# Side-chain substitutions in a minibinder for the Mextli KH domain

The target was the KH domain of Mextli, a eukaryotic translation initiation factor 4E-binding protein from Drosophila melanogaster: YCKDEVVIRNADSGKVMGIKGRRVHMIEELSETIISFQRVNPGAKERLVQITGPAEDKINYAKQLM

The starting design was a helical minibinder of 91 residues: MSIKEQIQELKDLQEFIAFAVFSDDKNEIRRLVKESNKKVKTVEPLNYKGAKTQEEINNFSNDEIKDYLFDVLSAILKKLREKEEELKAQQ

A model of the two together, with the target as the first chain:
Amino acid sequence: YCKDEVVIRNADSGKVMGIKGRRVHMIEELSETIISFQRVNPGAKERLVQITGPAEDKINYAKQLM
Amino acid sequence: MSIKEQIQELKDLQEFIAFAVFSDDKNEIRRLVKESNKKVKTVEPLNYKGAKTQEEINNFSNDEIKDYLFDVLSAILKKLREKEEELKAQQ
């Protein structure tokens, strides 16, 4: 398995996830990845999003859809 | 049409719908949904029961269009899982 991380603004987390996480769940199914939003301290402006998948091309596809 | 051919048609449709859903081009979303709806009606393995008429889609907001396309995409993925199980049963 491969793992990568992207940085997003905390203000953008809702947009990436979609209503009830529907958007991010669809990305996971399409790319065969698991996308995890890391916890951050109160007041943080950014967070890491960890993407785990079977190959780099799957992870890159997930990044493209985000 | 063989199960393998049905799977390939569903995969081609999935790629087009995903392109439409995740596009950031708000000016093209109405054109993409019209093309998507044509393809949904012509991909026989899908038999999507939630398909909307063109008049209904013309009255959708951009957000409603995205929700509709998410529903279509979810249906395609479910059908693909079903067809892959059918293919395994042939082996």
């Amino acid at each position: 398995y491969c793992k990568d991380e992207v940085v997003i603004r905390n203000a953008d987390s809702g947009k990436v996830m979609g209503i009830k996480g529907r958007r991010v769940h669809m990305i996971e199914e399409l790319s065969e990845t698991i996308i995890s939003f890391q916890r951050v301290n109160p007041g943080a402006k950014e967070r890491l999003v960890q993407i785990t998948g079977p190959a780099e091309d799957k992870i890159n596809y997930a990044k493209q859809l985000m | 049409m063989s199960i393998k051919e049905q799977i390939q048609e569903l995969k081609d449709l999935q790629e087009f719908i995903a392109f439409a859903v995740f596009s950031d081009d708000k000016n093209e979303i109405r054109r993409l949904v019209k093309e998507s709806n044509k393809k949904v009606k012509t991909v026989e393995p899908l038999n999507y029961k939630g398909a909307k008429t063109q008049e209904e889609i013309n009255n959708f907001s951009n957000d409603e269009i995205k929700d509709y396309l998410f529903d279509v995409l979810s249906a395609i993925l479910k059908k693909l899982r079903e067809k892959e199980e059918e293919l395994k049963a042939q082996q």

The site was largely helical, with a hydrophobic patch formed by target Met26, Ile27, Leu30 and Leu65 beside the charged Arg22, Arg23 and Glu29. Binder helix 1 met it with Gln14, Ala18 and Phe22, and helix 4 with Phe70, Leu73 and Leu77. Binder Asp71 and Arg81 formed salt bridges with target Arg22 and Glu29, respectively.

All structures and outcomes described here were predicted by computation, and none was measured. Each trial modified the best design so far, called the baseline, and was compared with it.

## Helix 4 opposite the target's arginines

Trial 1 put tyrosine in place of Phe70 and gave a better predicted binder. Both rings lay against target Arg22, Arg23 and Met26. Elsewhere, binder Asp67 gained a salt bridge with target Arg22, while binder Leu77 lost contact with target Met26. Tyrosine probably preserved the aromatic packing while adding a hydroxyl suited to the polar surroundings. Tyr70 entered the baseline.

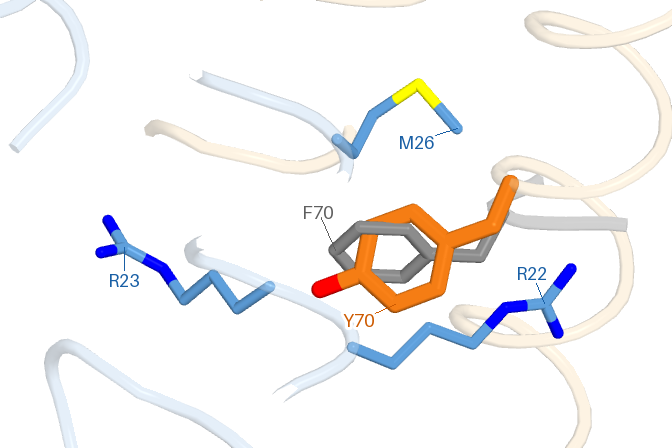
Tyrosine (orange) in place of binder Phe70 (gray), with target Arg22, Arg23 and Met26 in blue. The close-ups each come from a single predicted structure, whose polar contacts are dashed; the text follows the consensus of the predictions, so the two can differ.

In trial 2, glutamate in place of Tyr70 was expected to reduce affinity greatly. The variant could not be placed reliably on the target. A negative charge might seem a natural partner for target Arg22 and Arg23, but it apparently could not replace a ring resting against them and Met26. Tyr70 stayed.

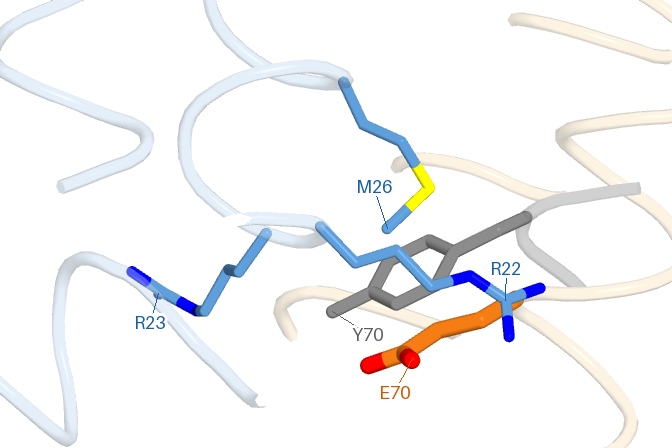
Glutamate in place of binder Tyr70, with target Arg22, Arg23 and Met26.

## Helices 1 and 2

Trial 3 combined valine in place of Ala18 with glycine in place of Val33, producing a far better predicted binder. Ala18 had only grazed target Leu30 and Tyr61, whereas Val18 settled against Leu30, although binder Leu73 lost its own contact with that residue. Position 33, in helix 2, had no lasting contact with the target before or after. Fuller hydrophobic packing by Val18 is a plausible explanation, but neither substitution was tested alone, so the credit could not be assigned. Both were carried forward.

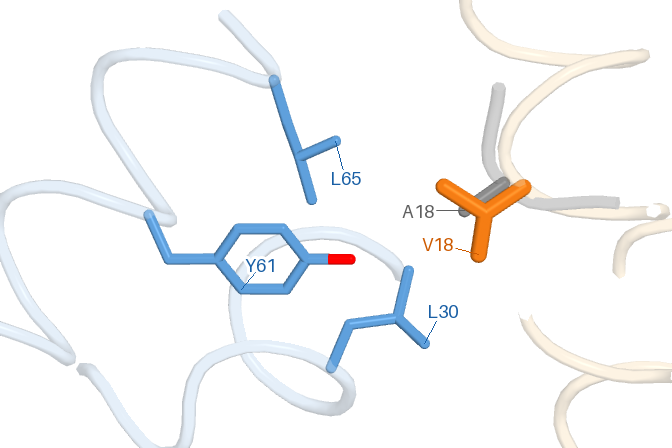
Valine in place of binder Ala18, with target Leu30, Tyr61 and Leu65.

## Along the face of helix 4

Trial 4 placed tyrosine at the position of Asp67 and left predicted affinity about the same. Aspartate had made a salt bridge and a backbone hydrogen bond with target Arg22, while tyrosine leaned on target Ile19 and Arg22. Binder Phe22, Asp24 and Asp63 also lost their respective contacts with target Met26, Arg23 and Ile19. The new packing may have offset these losses, and the baseline was unchanged.

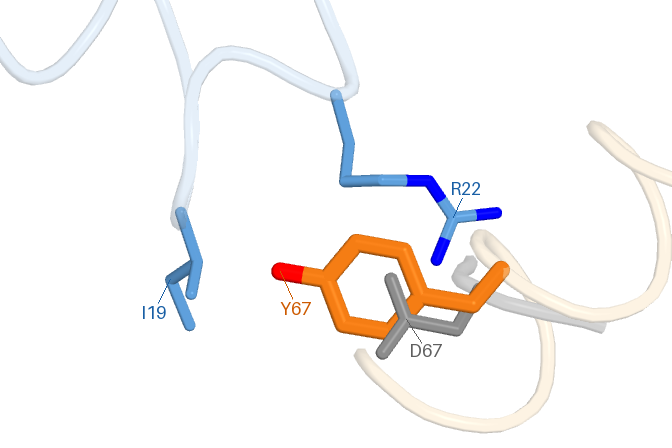
Tyrosine in place of binder Asp67, with target Ile19 and Arg22.

Glycine in place of Asp67 and methionine in place of Leu77, paired in trial 5, gave a comparable predicted binder. Gly67 kept the backbone hydrogen bond to target Arg22 but had no side chain for the salt bridge. Met77 retained leucine's contacts with target Glu29 and Leu30 and also reached Met26. The substitutions could have been individually neutral or could have cancelled out, and neither was kept.

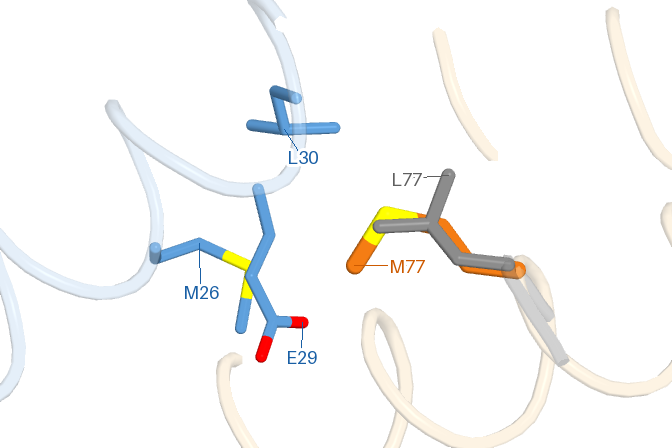
Methionine in place of binder Leu77, with target Met26, Glu29 and Leu30.

With lysine in place of Leu73, trial 6 yielded a far poorer predicted binder. Leucine had rested on target Met26, and no dependable arrangement of the complex emerged with lysine. Burying a charge against a hydrophobic side chain is costly, which probably explained the result. Leu73 remained.

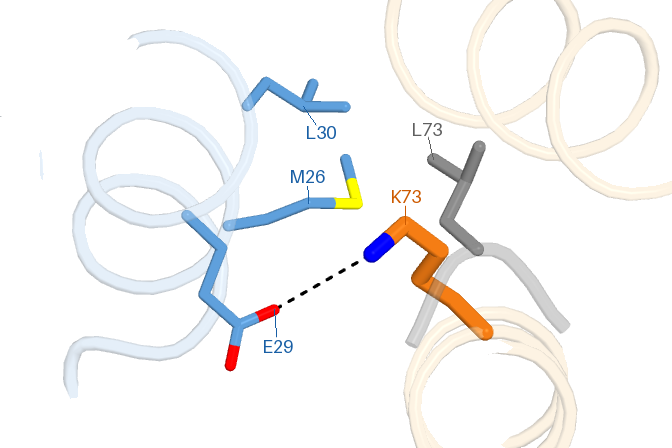
Lysine in place of binder Leu73, with target Met26, Glu29 and Leu30.

Trial 7 introduced tryptophan in place of Tyr70, which was expected to reduce affinity sharply. Like tyrosine, it touched target Arg22, Arg23 and Met26, and binder Arg81 gained a salt bridge with target Glu29. However, the binder lost the Asp24 salt bridge to target Arg23, the Asp63 contact with target Ile19 and the Asp67 backbone hydrogen bond to target Arg22. A larger ring can keep its partners yet displace surrounding contacts, as may have happened here. The baseline kept tyrosine.

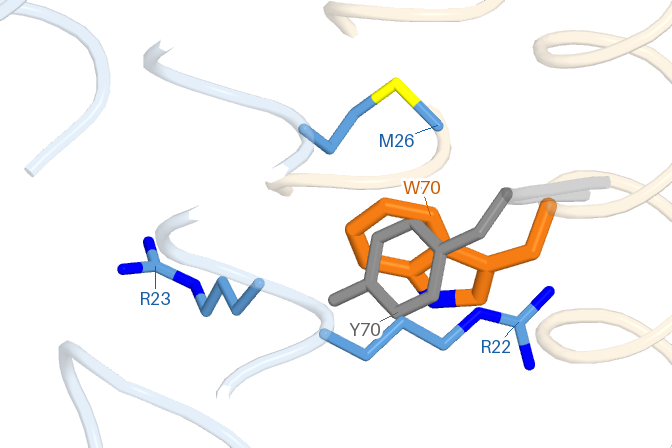
Tryptophan in place of binder Tyr70, with target Arg22, Arg23 and Met26.

## The polar rim

In trial 8, histidine in place of Asp24 made little difference to predicted affinity. This binder loop residue had formed a salt bridge with target Arg23, whereas histidine merely brushed Arg23 and Met66. The bridge therefore seemed dispensable, as salt bridges exposed to water often are. Histidine was not adopted.

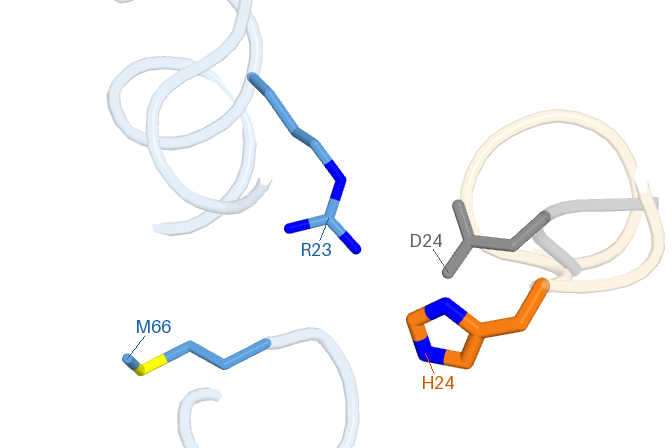
Histidine in place of binder Asp24, with target Arg23 and Met66.

Trial 9 tested tyrosine in place of Asp24, and predicted affinity again held level. The salt bridge gave way to packing against target Lys15 and Arg23, with hydrogen bonds to Arg23 and the backbone of Met66. Binder Phe22 also gained a backbone hydrogen bond to target Arg23. These added contacts brought no evident benefit, perhaps because they only replaced interactions with water. Asp24 stayed.

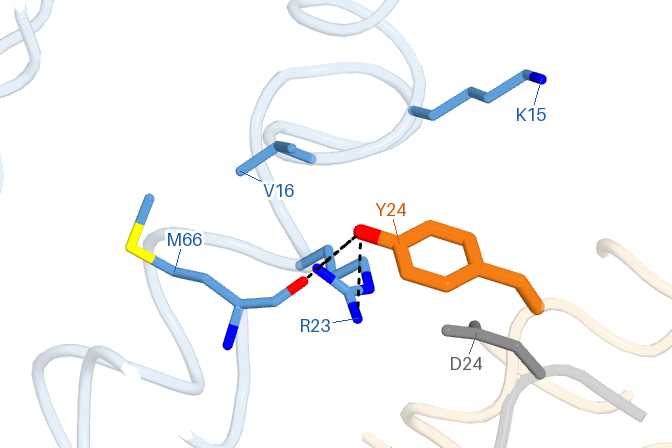
Tyrosine in place of binder Asp24, with target Lys15, Val16, Arg23 and Met66.

Glutamate in place of Asp67, in trial 10, was expected neither to enhance nor to reduce affinity appreciably. The longer side chain kept the salt bridge with target Arg22 and lay against it, but the backbone hydrogen bond disappeared. Together with trials 4 and 5, this suggested that position 67 could engage that arginine in several roughly equivalent ways. Aspartate was retained.

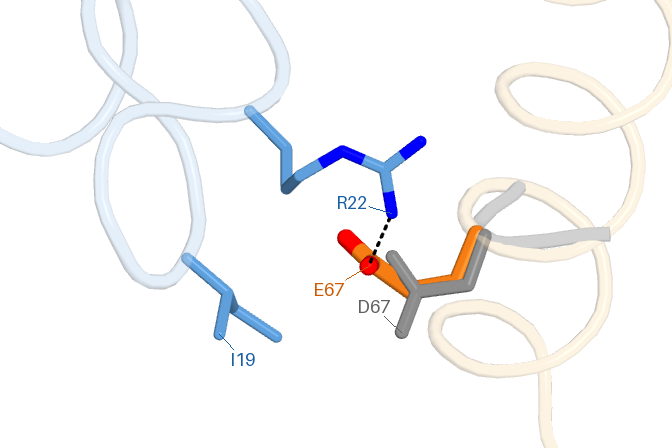
Glutamate in place of binder Asp67, with target Ile19 and Arg22.

## The hydrophobic patch and its surroundings

Trial 11 put proline in place of Phe22 and produced a much poorer predicted binder. Phenylalanine had spanned target Arg23, Met26, Ile27, Leu30 and Leu65, and the variant had no trustworthy modelled position on the target. Losing that broad contact was the likely cause, possibly compounded by proline's tendency to disrupt helices. Phe22 was kept.

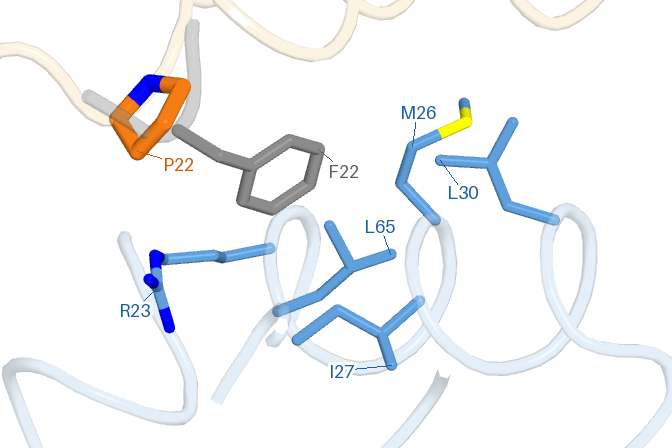
Proline in place of binder Phe22, overlaid on the earlier design's pose, with target Arg23, Met26, Ile27, Leu30 and Leu65.

Trial 12 joined methionine in place of Phe22 with tryptophan in place of Asp63, a pair expected to reduce affinity greatly. Of phenylalanine's partners, Met22 held only target Leu65. Trp63 touched target Ile19 as aspartate had, and binder Asp24 lost its salt bridge with target Arg23. The diminished packing pointed to position 22, although a penalty from the bulky tryptophan could not be excluded. Both substitutions were dropped.

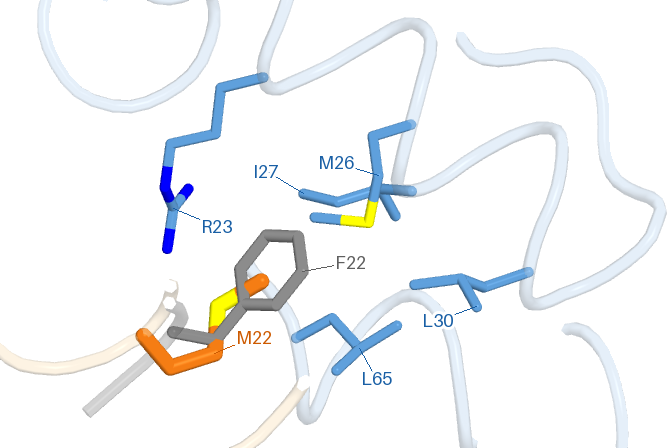
Methionine in place of binder Phe22, with target Arg23, Met26, Ile27, Leu30 and Leu65.

Valine in place of Asp63 gave a similar predicted binder in trial 13. Either side chain rested against Ile19 in a target loop, so making this contact more hydrophobic appeared to offer little. The baseline kept Asp63.

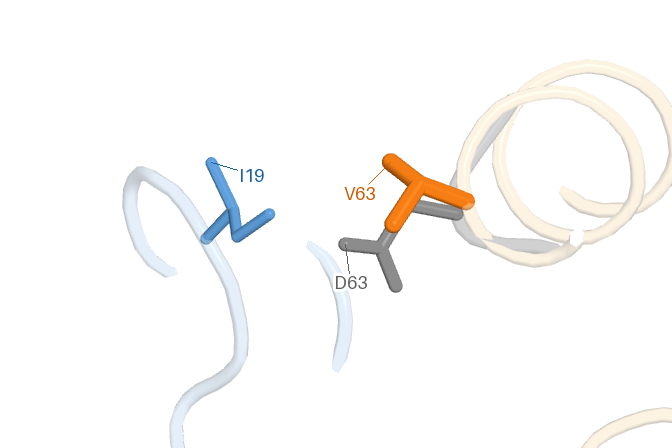
Valine in place of binder Asp63, with target Ile19.

In trial 14, phenylalanine in place of Leu77 made the design a far poorer predicted binder. Leucine had fitted against target Glu29 and Leu30, whereas the ring only skimmed Glu29. Since flexible methionine had been tolerated as part of trial 5, the difficulty was probably the ring's rigid, bulky shape. Leu77 remained.

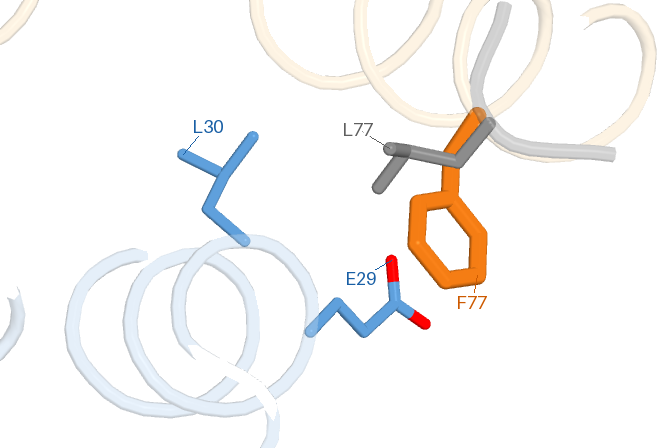
Phenylalanine in place of binder Leu77, with target Glu29 and Leu30.

Trial 15, with valine in place of Asn62, was expected to enhance affinity. Neither residue at this helix 4 position made persistent contact with the target, and binder Asp24 lost its salt bridge with target Arg23. The contacts did not explain the gain. Val62 joined the baseline.

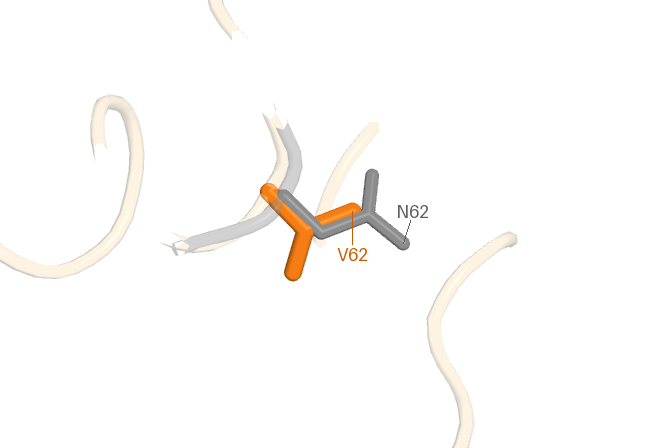
Valine in place of binder Asn62, with no target residue near enough to draw.

Isoleucine in place of Phe22, in trial 16, resulted in a much poorer predicted binder. With the ring gone from the target's hydrophobic patch, no convincing placement was found. Isoleucine is also hydrophobic, but its shorter, branched side chain presumably could not cover the same surface. Phe22 stayed.

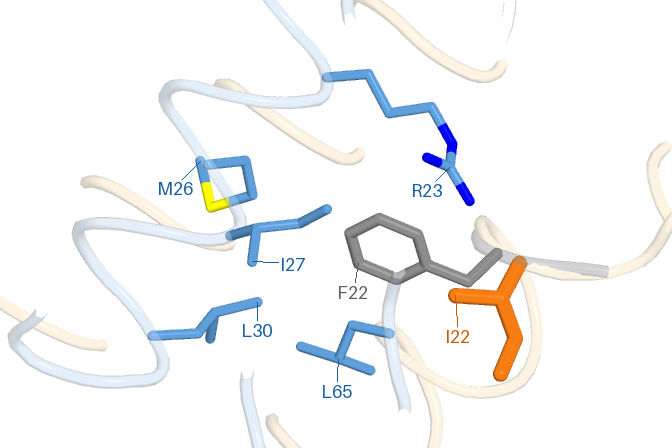
Isoleucine in place of binder Phe22, overlaid on the earlier design's pose, with target Arg23, Met26, Ile27, Leu30 and Leu65.

Trial 17 put alanine in place of Glu85, leaving predicted affinity essentially unchanged. Neither side chain, far along helix 4, engaged the target consistently, which fitted the neutral result. The substitution was not carried forward.

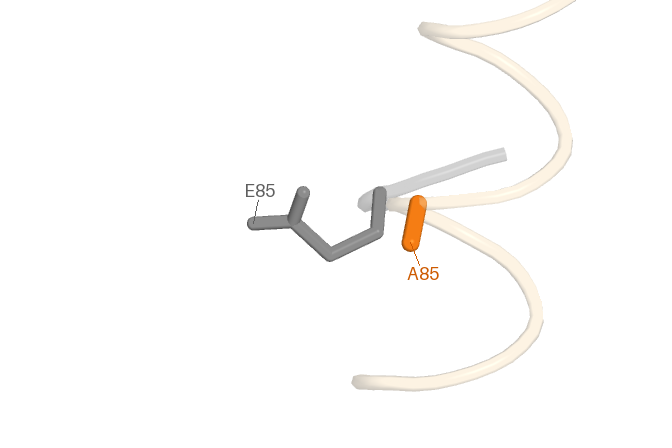
Alanine in place of binder Glu85, with no target residue near enough to draw.

## The whole interface

The best design overall came from trial 15 and was a far better predicted binder than the start. It carried valine in place of Ala18, glycine in place of Val33, valine in place of Asn62 and tyrosine in place of Phe70.

Its sequence was: MSIKEQIQELKDLQEFIVFAVFSDDKNEIRRLGKESNKKVKTVEPLNYKGAKTQEEINNFSVDEIKDYLYDVLSAILKKLREKEEELKAQQ

Its interface was modelled with confidence. Binder Gln14, Val18, Phe22, Tyr70, Leu73 and Leu77 covered the hydrophobic patch and its borders. Around them, binder Asp67 and Asp71 formed salt bridges with target Arg22, binder Asp24 paired with target Lys15, and binder Asp63 touched target Ile19.

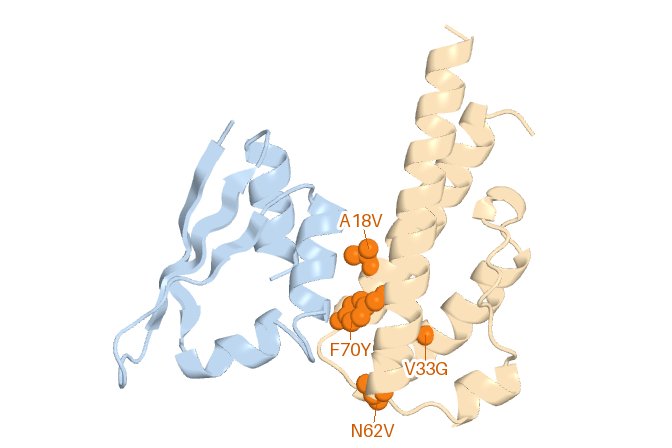
The final complex, with the target in pale blue, the binder in pale orange and side chains that differ from the start as orange spheres.

The predictions favored a binder with closely fitted aromatic and aliphatic side chains around target Met26 and Leu30. On the binder, that meant phenylalanine at 22, tyrosine at 70, leucine at 73 and leucine, or possibly methionine, at 77. They also favored Val18 and Gly33 as a pair, and Val62 for reasons the contacts did not reveal. Binder rim positions 24, 63 and 67 accepted varied chemistry without a predicted gain. The changes to avoid were removing the ring at 22, introducing a charge such as glutamate at 70 or lysine at 73, and adding the bulk of tryptophan at 70 or phenylalanine at 77.